# Side-chain swaps in a minibinder against a Pirellulaceae phosphatase domain

How do you cover exposed aromatic rings and a methionine when charged and polar groups sit right beside them? Burying a greasy surface is usually favorable, but taking water away from a charge is costly unless a partner replaces it. That is the problem at this site on a tyrosine specific protein phosphatases domain-containing protein from Pirellulaceae.

The target sequence, which may be one domain of the protein: MERKHFEVRSAYNAKLFRCDRPWAAISITTEGDFPALSEDNRLELLQLVFADTADPDRTDSFTASQAAELLSFVEQVWDRVEVLLIHCEAGMSRSPGVAAALSQINYGDDGPWGEYDFPNSLVYQRLVDGHQQRCATK

The starting design, a 66-residue helical minibinder: NVNFKKFSEEQRDELLEKARKKYKGNPKYKEALRKSLDSGKILNIPEEIYKVLKGDEFDKLIKEVQ

Computed backbone of the complex, before any changes:
Amino acid sequence: MERKHFEVRSAYNAKLFRCDRPWAAISITTEGDFPALSEDNRLELLQLVFADTADPDRTDSFTASQAAELLSFVEQVWDRVEVLLIHCEAGMSRSPGVAAALSQINYGDDGPWGEYDFPNSLVYQRLVDGHQQRCATK
Amino acid sequence: NVNFKKFSEEQRDELLEKARKKYKGNPKYKEALRKSLDSGKILNIPEEIYKVLKGDEFDKLIKEVQ
């Protein structure tokens, strides 16, 4: 079975992304200043605001509620899209953290995003935990 | 020497992507990157890398994006 194509980018490179196949986007910013992404063949867009921190006690950190929202979004688009664009500002921590977690959830390994030096560990952990909680409620 | 605050968004992003590919796993790069990410200030990433890697292949990457 072929793996879903996760496209991990910075905010600047996300603005340049073009795809002639169906895709969805997870757009992450610290302050809500989302880049204008192409709408061509984009079926769905999730926009999340949280800081690049691993401290769960910060008010602007990635939350369990946001993790549940992200997981629900991915479930809704998974079979409809060939590419999932995942971006943050730098493309170095939050977005590879999301991609690594989704890879772990769906394929049992972190994929190439585990090879990033610092995928955001709070993002990773809350998505993995959120998936386990979703499975446990039924 | 280098004023990264005057870099355009394109220049900064291209520099960071080149650095990521060139220095993946490099101990000095990893420490500088971790420090920058812990601070939460994205504009500091090139500066922190430069502090530990200036006079290295990083100087060539800087010239490539200017």

All structures and binding effects here are computed, and none is measured. Each variant makes one swap in the best design so far, and swaps always refer to the binder.

## Variant 1: p.Leu37Glu

Leu37, in binder helix 2, rests against the target's Ser93 and Phe118. With glutamate there, predicted affinity decreases. The variant has no reliable modelled placement, so its contacts are unknown. A likely cause is the cost of putting a carboxylate where a hydrocarbon covered an aromatic ring. Leucine stays.

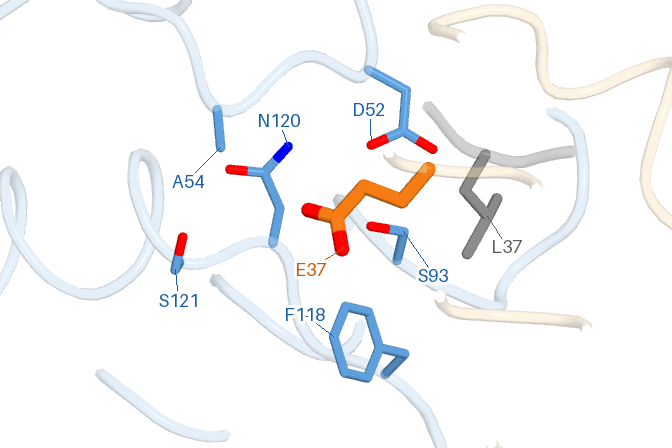
The p.Leu37Glu swap, with the old side chain in gray, the new one in orange and target residues, including Ser93 and Phe118, in blue. Dashes in these pictures mark polar contacts in a single prediction; some don't hold up in repeat predictions, and the text doesn't count them.

## Variant 2: p.Leu33Val

One turn earlier in helix 2, Leu33 also touches target Phe118. Shortening it to valine leaves predicted affinity about the same. Val33 contacts both Met92 and Phe118 of the target. Elsewhere, binder Arg20 gains a salt bridge to target Asp117, while hydrogen bonds to target Asn13 and Asp117 disappear. Valine seems to supply enough nonpolar surface, but the swap is not carried forward.

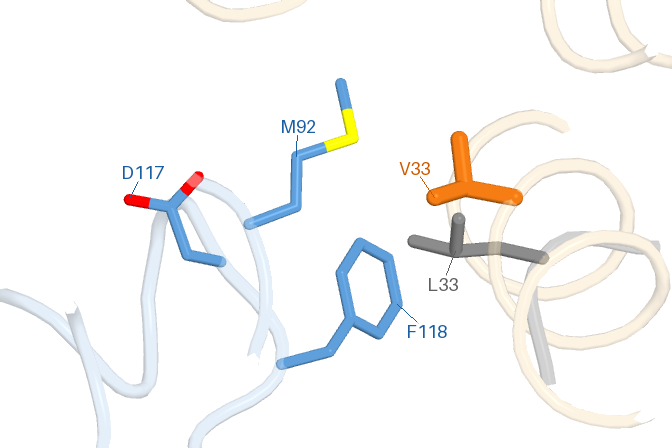
The p.Leu33Val swap beside target Met92, Asp117 and Phe118.

## Variant 3: p.Lys30Pro

Proline replaces Lys30, a helix 2 residue that lies along target Asp117 and Phe118. This variant is predicted to bind more weakly and is dropped. No dependable picture of the complex emerges. Proline lacks both lysine's reach and a backbone amide hydrogen, so it may remove packing and disturb the helix together.

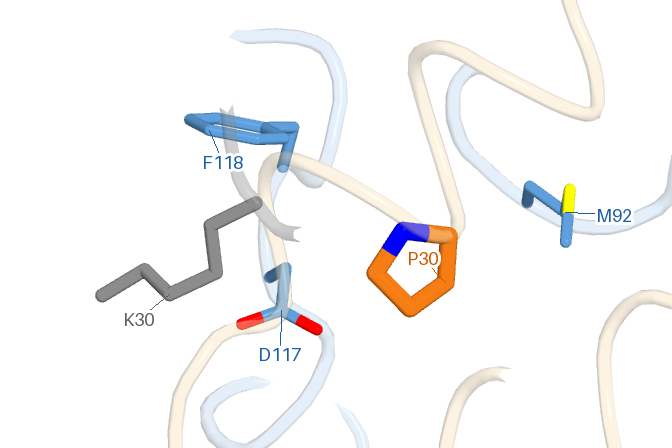
The p.Lys30Pro variant laid onto the earlier design's pose, with target Met92, Asp117 and Phe118.

## Variant 4: p.Asp13Leu

In binder helix 1, Asp13 hydrogen-bonds to target Ser10 and Asn13 and touches target Tyr12. Predicted affinity falls when it becomes leucine, and the binding geometry is uncertain. This polar patch probably prefers a compact carboxylate, which leucine cannot imitate. Aspartate is retained.

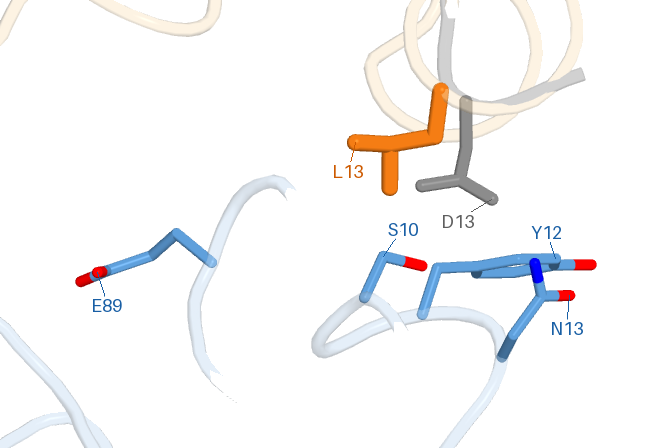
The p.Asp13Leu variant overlaid on the earlier design's pose, near target Ser10, Tyr12 and Asn13.

## Variant 5: p.Glu9Lys

Glu9, also in helix 1, leans on target Tyr12 and forms a salt bridge with target Lys15. After the charge is reversed with lysine, predicted affinity decreases. The complex is too uncertain to read contacts from, but losing the acidic partner for Lys15 is a plausible cause, perhaps with some added repulsion. The swap is discarded.

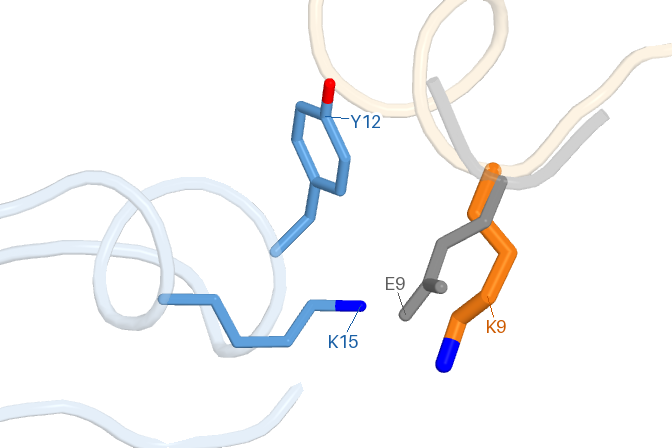
The p.Glu9Lys swap with target Tyr12 and Lys15.

## Variant 6: p.Arg34Tyr

Tyrosine takes the place of Arg34, which sits against target Phe118 from helix 2. Predicted affinity falls, and the binder cannot be placed with confidence. Two aromatic rings can pair well, but a rigid ring may not fit where a flexible arginine does. The starting design remains the best design so far.

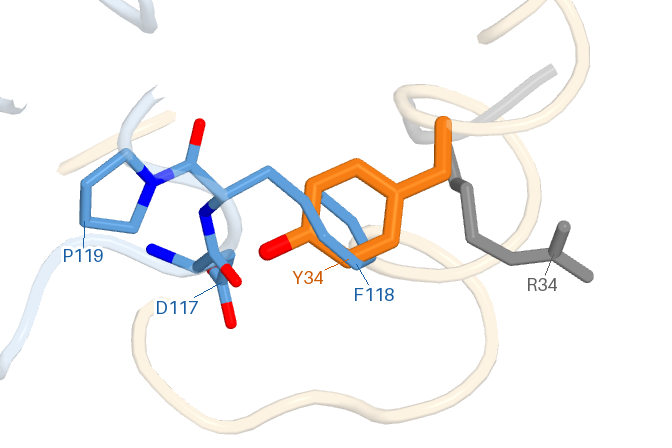
The p.Arg34Tyr variant superimposed on the earlier design's pose, with target Asp117, Phe118 and Pro119.

## Variant 7: p.Pro46Leu

Pro46 lies in binder helix 3 and makes no lasting contact with the target. The leucine variant is predicted to bind more tightly and becomes the best design so far.

Leu46 makes no lasting contact either, but the interface shifts. Binder Leu16 now meets target Met92, binder Arg20 forms a salt bridge with target Asp117, and binder Lys24 settles against target Glu115. Meanwhile, binder Gly25 and Lys30 lose their contacts with Asp117, and binder Ile42 leaves target Glu89. The benefit is presumably indirect: removing a proline may steady helix 3 or adjust how the helices fit together.

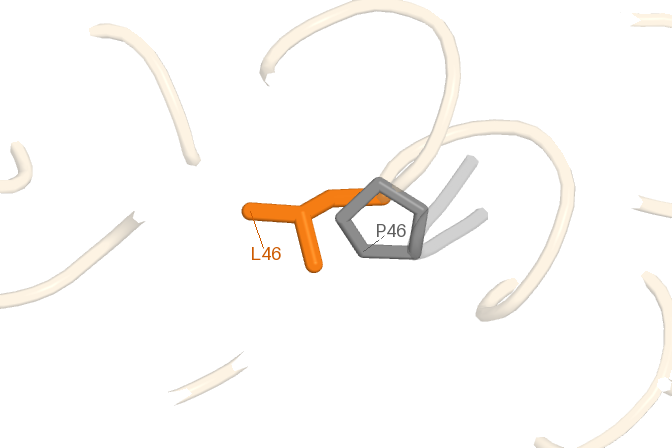
The p.Pro46Leu swap, with no target residue close enough to be drawn.

## Variant 8: p.Leu16Ala

Leu16 of helix 1, now touching target Met92, is trimmed to alanine. Predicted affinity rises sharply, and this swap is carried forward alongside p.Pro46Leu.

Ala16 only grazes Met92. Target Asp117 regains its hydrogen bond with the backbone of binder Gly25 and its contact with binder Lys30, but loses the salt bridge with binder Arg20. Contacts from binder Lys24 to target Tyr116 and from binder Leu33 to Met92 also go. Leucine may have been crowding this spot, with the smaller side chain letting the surfaces settle. A hydrophobic contact is not automatically a helpful one.

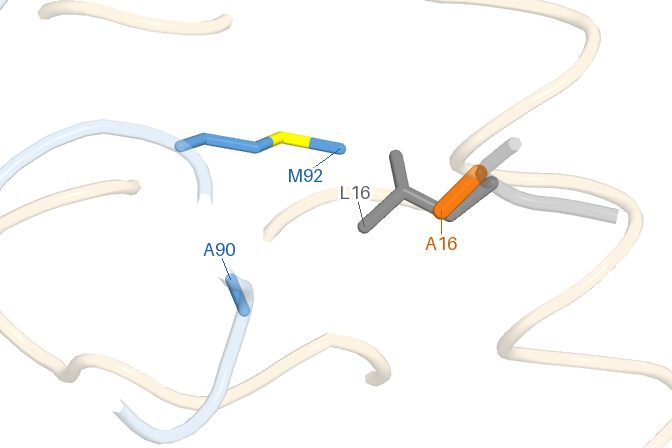
The p.Leu16Ala swap next to target Ala90 and Met92.

## Variant 9: p.Asn1Gln

Asn1, in the loop at the binder's N-terminus, has no regular partner on the target. Predicted affinity is essentially unchanged with glutamine, which finds no partner either. An extra methylene away from the interface probably matters little, and the swap is not kept.

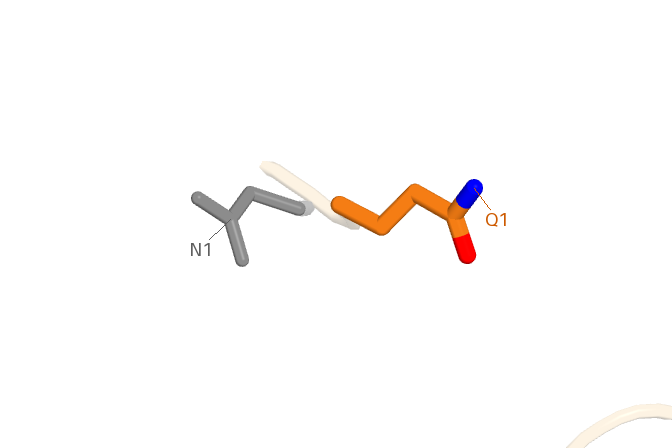
The p.Asn1Gln swap, with no target residue within drawing range.

## Variant 10: p.Glu10Pro

This swap puts proline into helix 1 in place of Glu10, which touches target Tyr12. Predicted affinity holds roughly steady. Pro10 still meets the tyrosine, although binder Lys24 loses its packing against target Glu115. Proline is often tolerated near the start of a helix, which may apply here, and the charge at position 10 appears dispensable. The best design so far keeps Glu10.

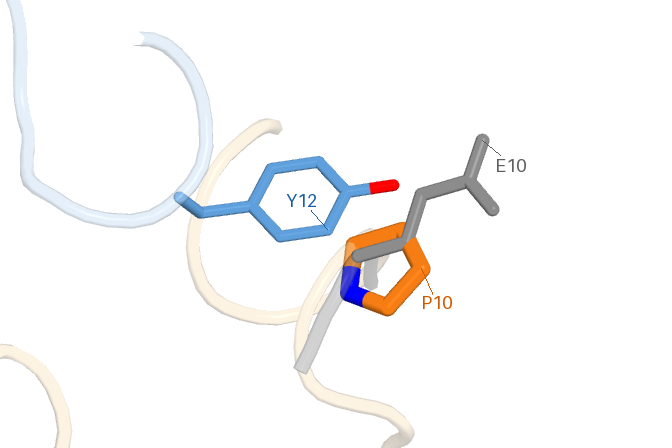
The p.Glu10Pro swap beside target Tyr12.

## Variant 11: p.Glu9Arg

Arginine replaces binder Glu9, the neighbor of target Tyr12 and salt-bridge partner of target Lys15. Predicted affinity decreases steeply, leaving no trustworthy bound arrangement. As with lysine, the likely problem is that the acid is gone and a positive charge takes its place. Glu9 stays.

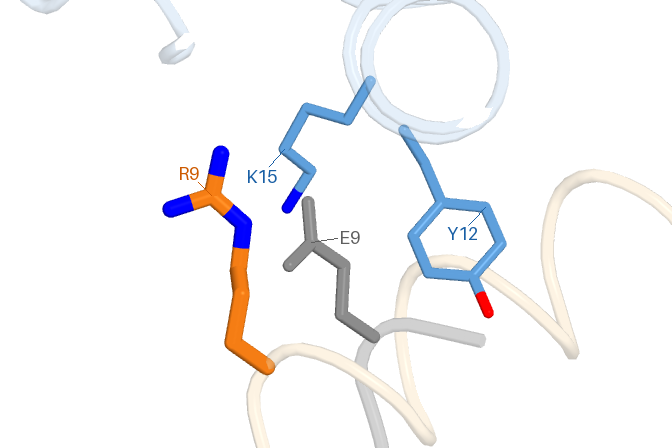
The p.Glu9Arg swap with target Tyr12 and Lys15.

## Variant 12: p.Glu17Gln

Glu17 sits in helix 1 without any persistent target contact. When it becomes glutamine, predicted affinity increases, and the swap joins the best design so far.

Gln17 hydrogen-bonds to the backbone of target Ala90, while binder Lys24 gives up its packing against target Glu115. Glutamine has nearly the shape of glutamate, but its amide can donate a hydrogen bond to a backbone carbonyl, which a carboxylate cannot. That probably explains the gain, though removing the charge may also help.

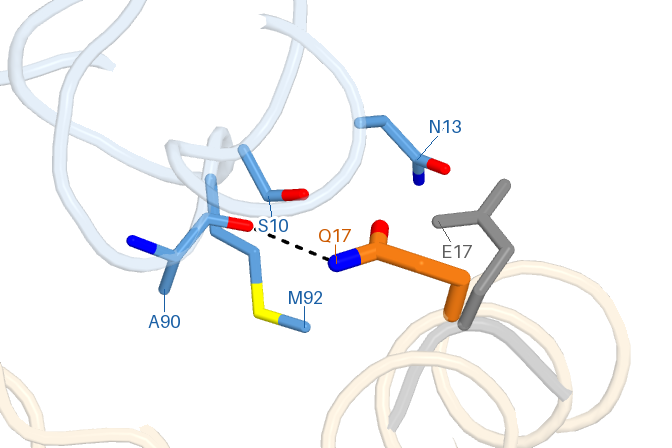
The p.Glu17Gln swap among target Ser10, Asn13, Ala90 and Met92.

## Variant 13: p.Asn3Asp

Asn3 belongs to the binder's N-terminal loop and does not consistently reach the target. Aspartate makes little difference to predicted affinity. It forms no stable contact, so the new charge presumably faces solvent. Asparagine is retained.

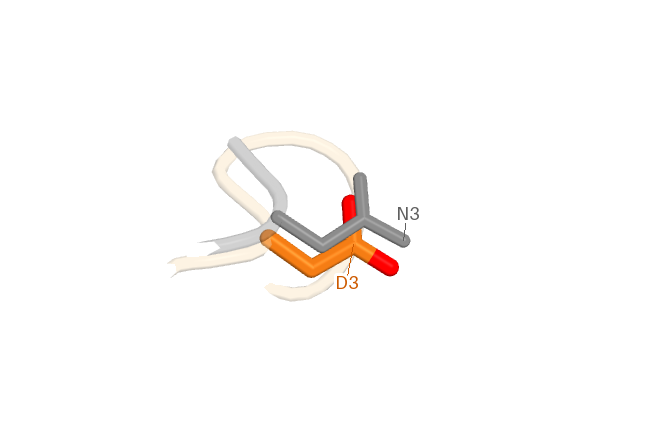
The p.Asn3Asp swap, with no target residue near enough to show.

## Variant 14: p.Leu33Ala

Binder Leu33, against target Phe118, is cut back to alanine. The variant is predicted to bind much more weakly and is dropped.

Ala33 still touches Phe118. However, the hydrogen bonds from binder Gln17 to target Ala90 and from binder Gly25 to target Asp117 vanish, and binder Arg20 moves from target Met92 to a salt bridge with Asp117. Since valine was tolerated in the starting design, this position seems to need more nonpolar bulk than a methyl group, perhaps to support the surrounding interface.

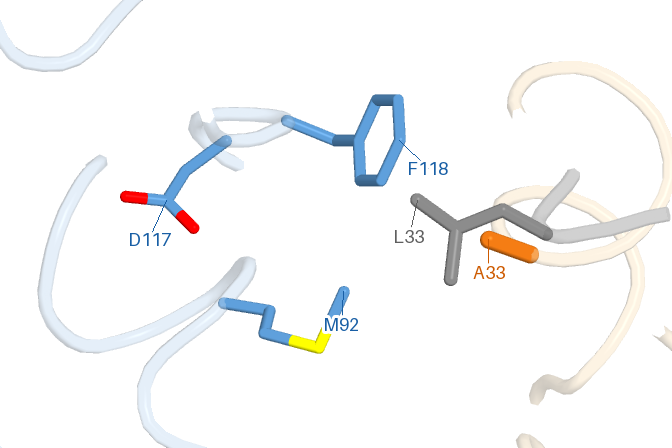
The p.Leu33Ala swap near target Met92, Asp117 and Phe118.

## Variant 15: p.Asn1Gln

Binder Asn1, still without a steady target partner, becomes glutamine again, now in a design carrying Gln17. Predicted affinity hardly moves. Gln1 gains no lasting contact, which again suggests a position with little role in binding. Asn1 stays.

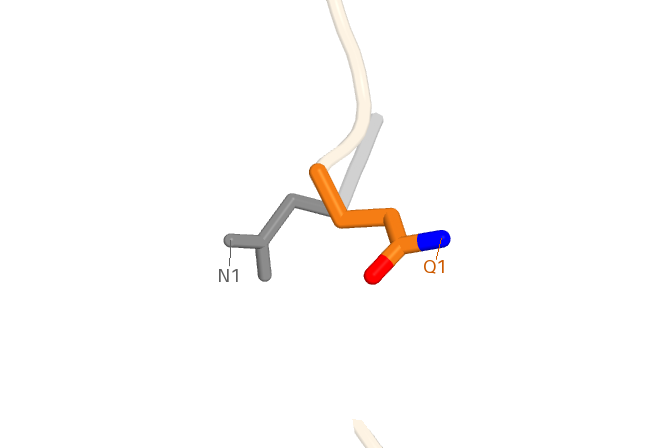
The p.Asn1Gln swap, with no target residue close enough to appear.

## Variant 16: p.Glu9Met

Uncharged methionine replaces binder Glu9 beside target Tyr12 and Lys15. There is a large fall in predicted affinity, and the swap is rejected. Met9 holds on to neither residue. Because a neutral side chain also does poorly, repulsion alone cannot account for the results at this position, and the salt bridge itself probably matters.

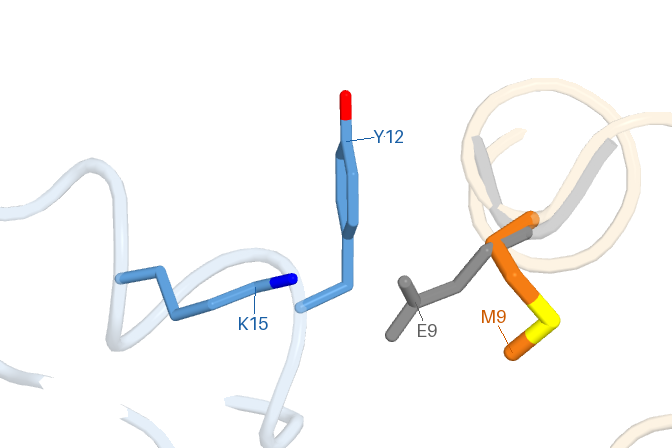
The p.Glu9Met swap with target Tyr12 and Lys15.

## Variant 17: p.Asp13His

Histidine replaces binder Asp13, which hydrogen-bonds to target Ser10 and Asn13 and rests on target Tyr12. Predicted affinity decreases greatly, so aspartate stays.

His13 keeps all those interactions and adds packing against Asn13, but binder Gln17 loses its bond to target Ala90. The contacts alone do not readily explain so large a drop. Taken with the leucine result, it suggests that aspartate's small size or negative charge matters beyond hydrogen bonding.

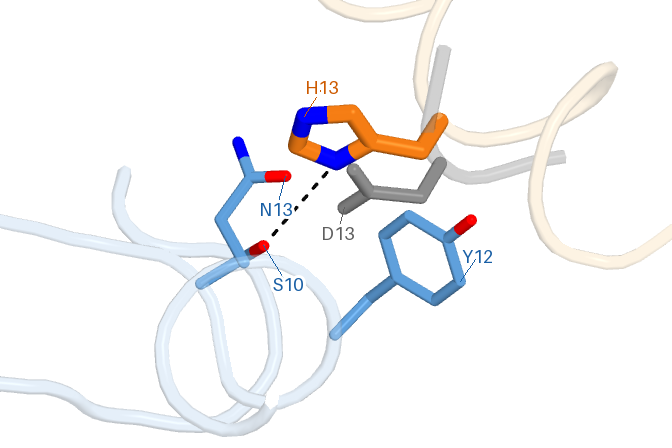
The p.Asp13His swap beside target Ser10, Tyr12 and Asn13.

## Variant 18: p.Ala16Leu

Binder Ala16, in only light contact with target Met92, returns to leucine. This variant is predicted to bind more weakly and is not kept. Leu16 presses against Met92 again, while binder Arg34 loses contact with target Phe118. That agrees with the idea that bulk here keeps other parts of the binder from seating.

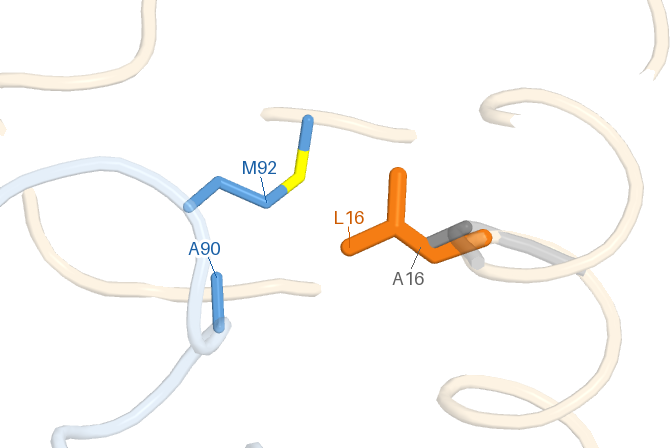
The p.Ala16Leu swap next to target Ala90 and Met92.

## The design with p.Leu16Ala, p.Glu17Gln and p.Pro46Leu

The best design overall is variant 12, which carries these three swaps and is predicted to bind much more tightly than the starting design.

Its sequence: NVNFKKFSEEQRDELAQKARKKYKGNPKYKEALRKSLDSGKILNILEEIYKVLKGDEFDKLIKEVQ

The interface is modelled with confidence. It also shows a hydrogen bond from binder Glu10 to target Tyr12 and a salt bridge from binder Lys41 to target Glu89, neither traceable to a particular swap.

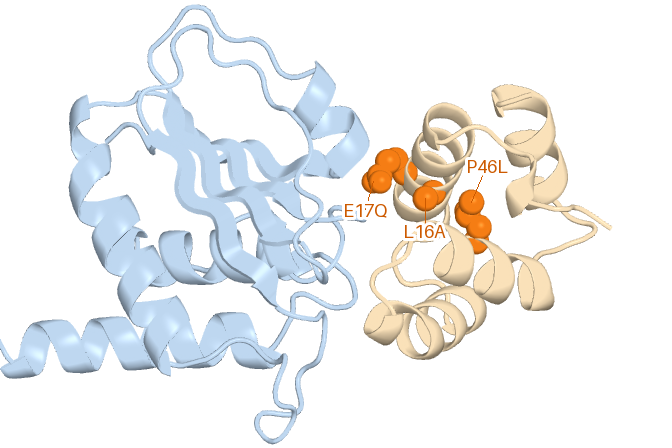
The whole final complex, with the target in pale blue, the binder in pale orange and the side chains that differ from the start as orange spheres.

## What this target wants from a binder

Along binder helix 1, the predictions favor glutamate at position 9 for target Lys15, and aspartate at 13 for target Ser10 and Asn13. They prefer a small residue at 16, opposite target Met92, and a neutral amide at 17 to reach the backbone of target Ala90. Position 10 touches target Tyr12 but accepts proline, and conservative swaps at 1 and 3 change little.

Binder helix 2 gathers around target Phe118. Here the predictions favor a branched hydrophobic residue at 33, leucine at 37, and the long, flexible Lys30 and Arg34. In helix 3, leucine is preferred over proline at 46 despite making no steady target contact. Binder Arg20, Lys24, Gly25, Lys41 and Ile42 also line the modelled interface, but no variant tests them.

The predictions argue against removing the acid at 9, placing leucine or histidine at 13, restoring leucine's bulk at 16 or shrinking 33 to alanine. They also disfavor proline at 30, tyrosine at 34 and glutamate at 37.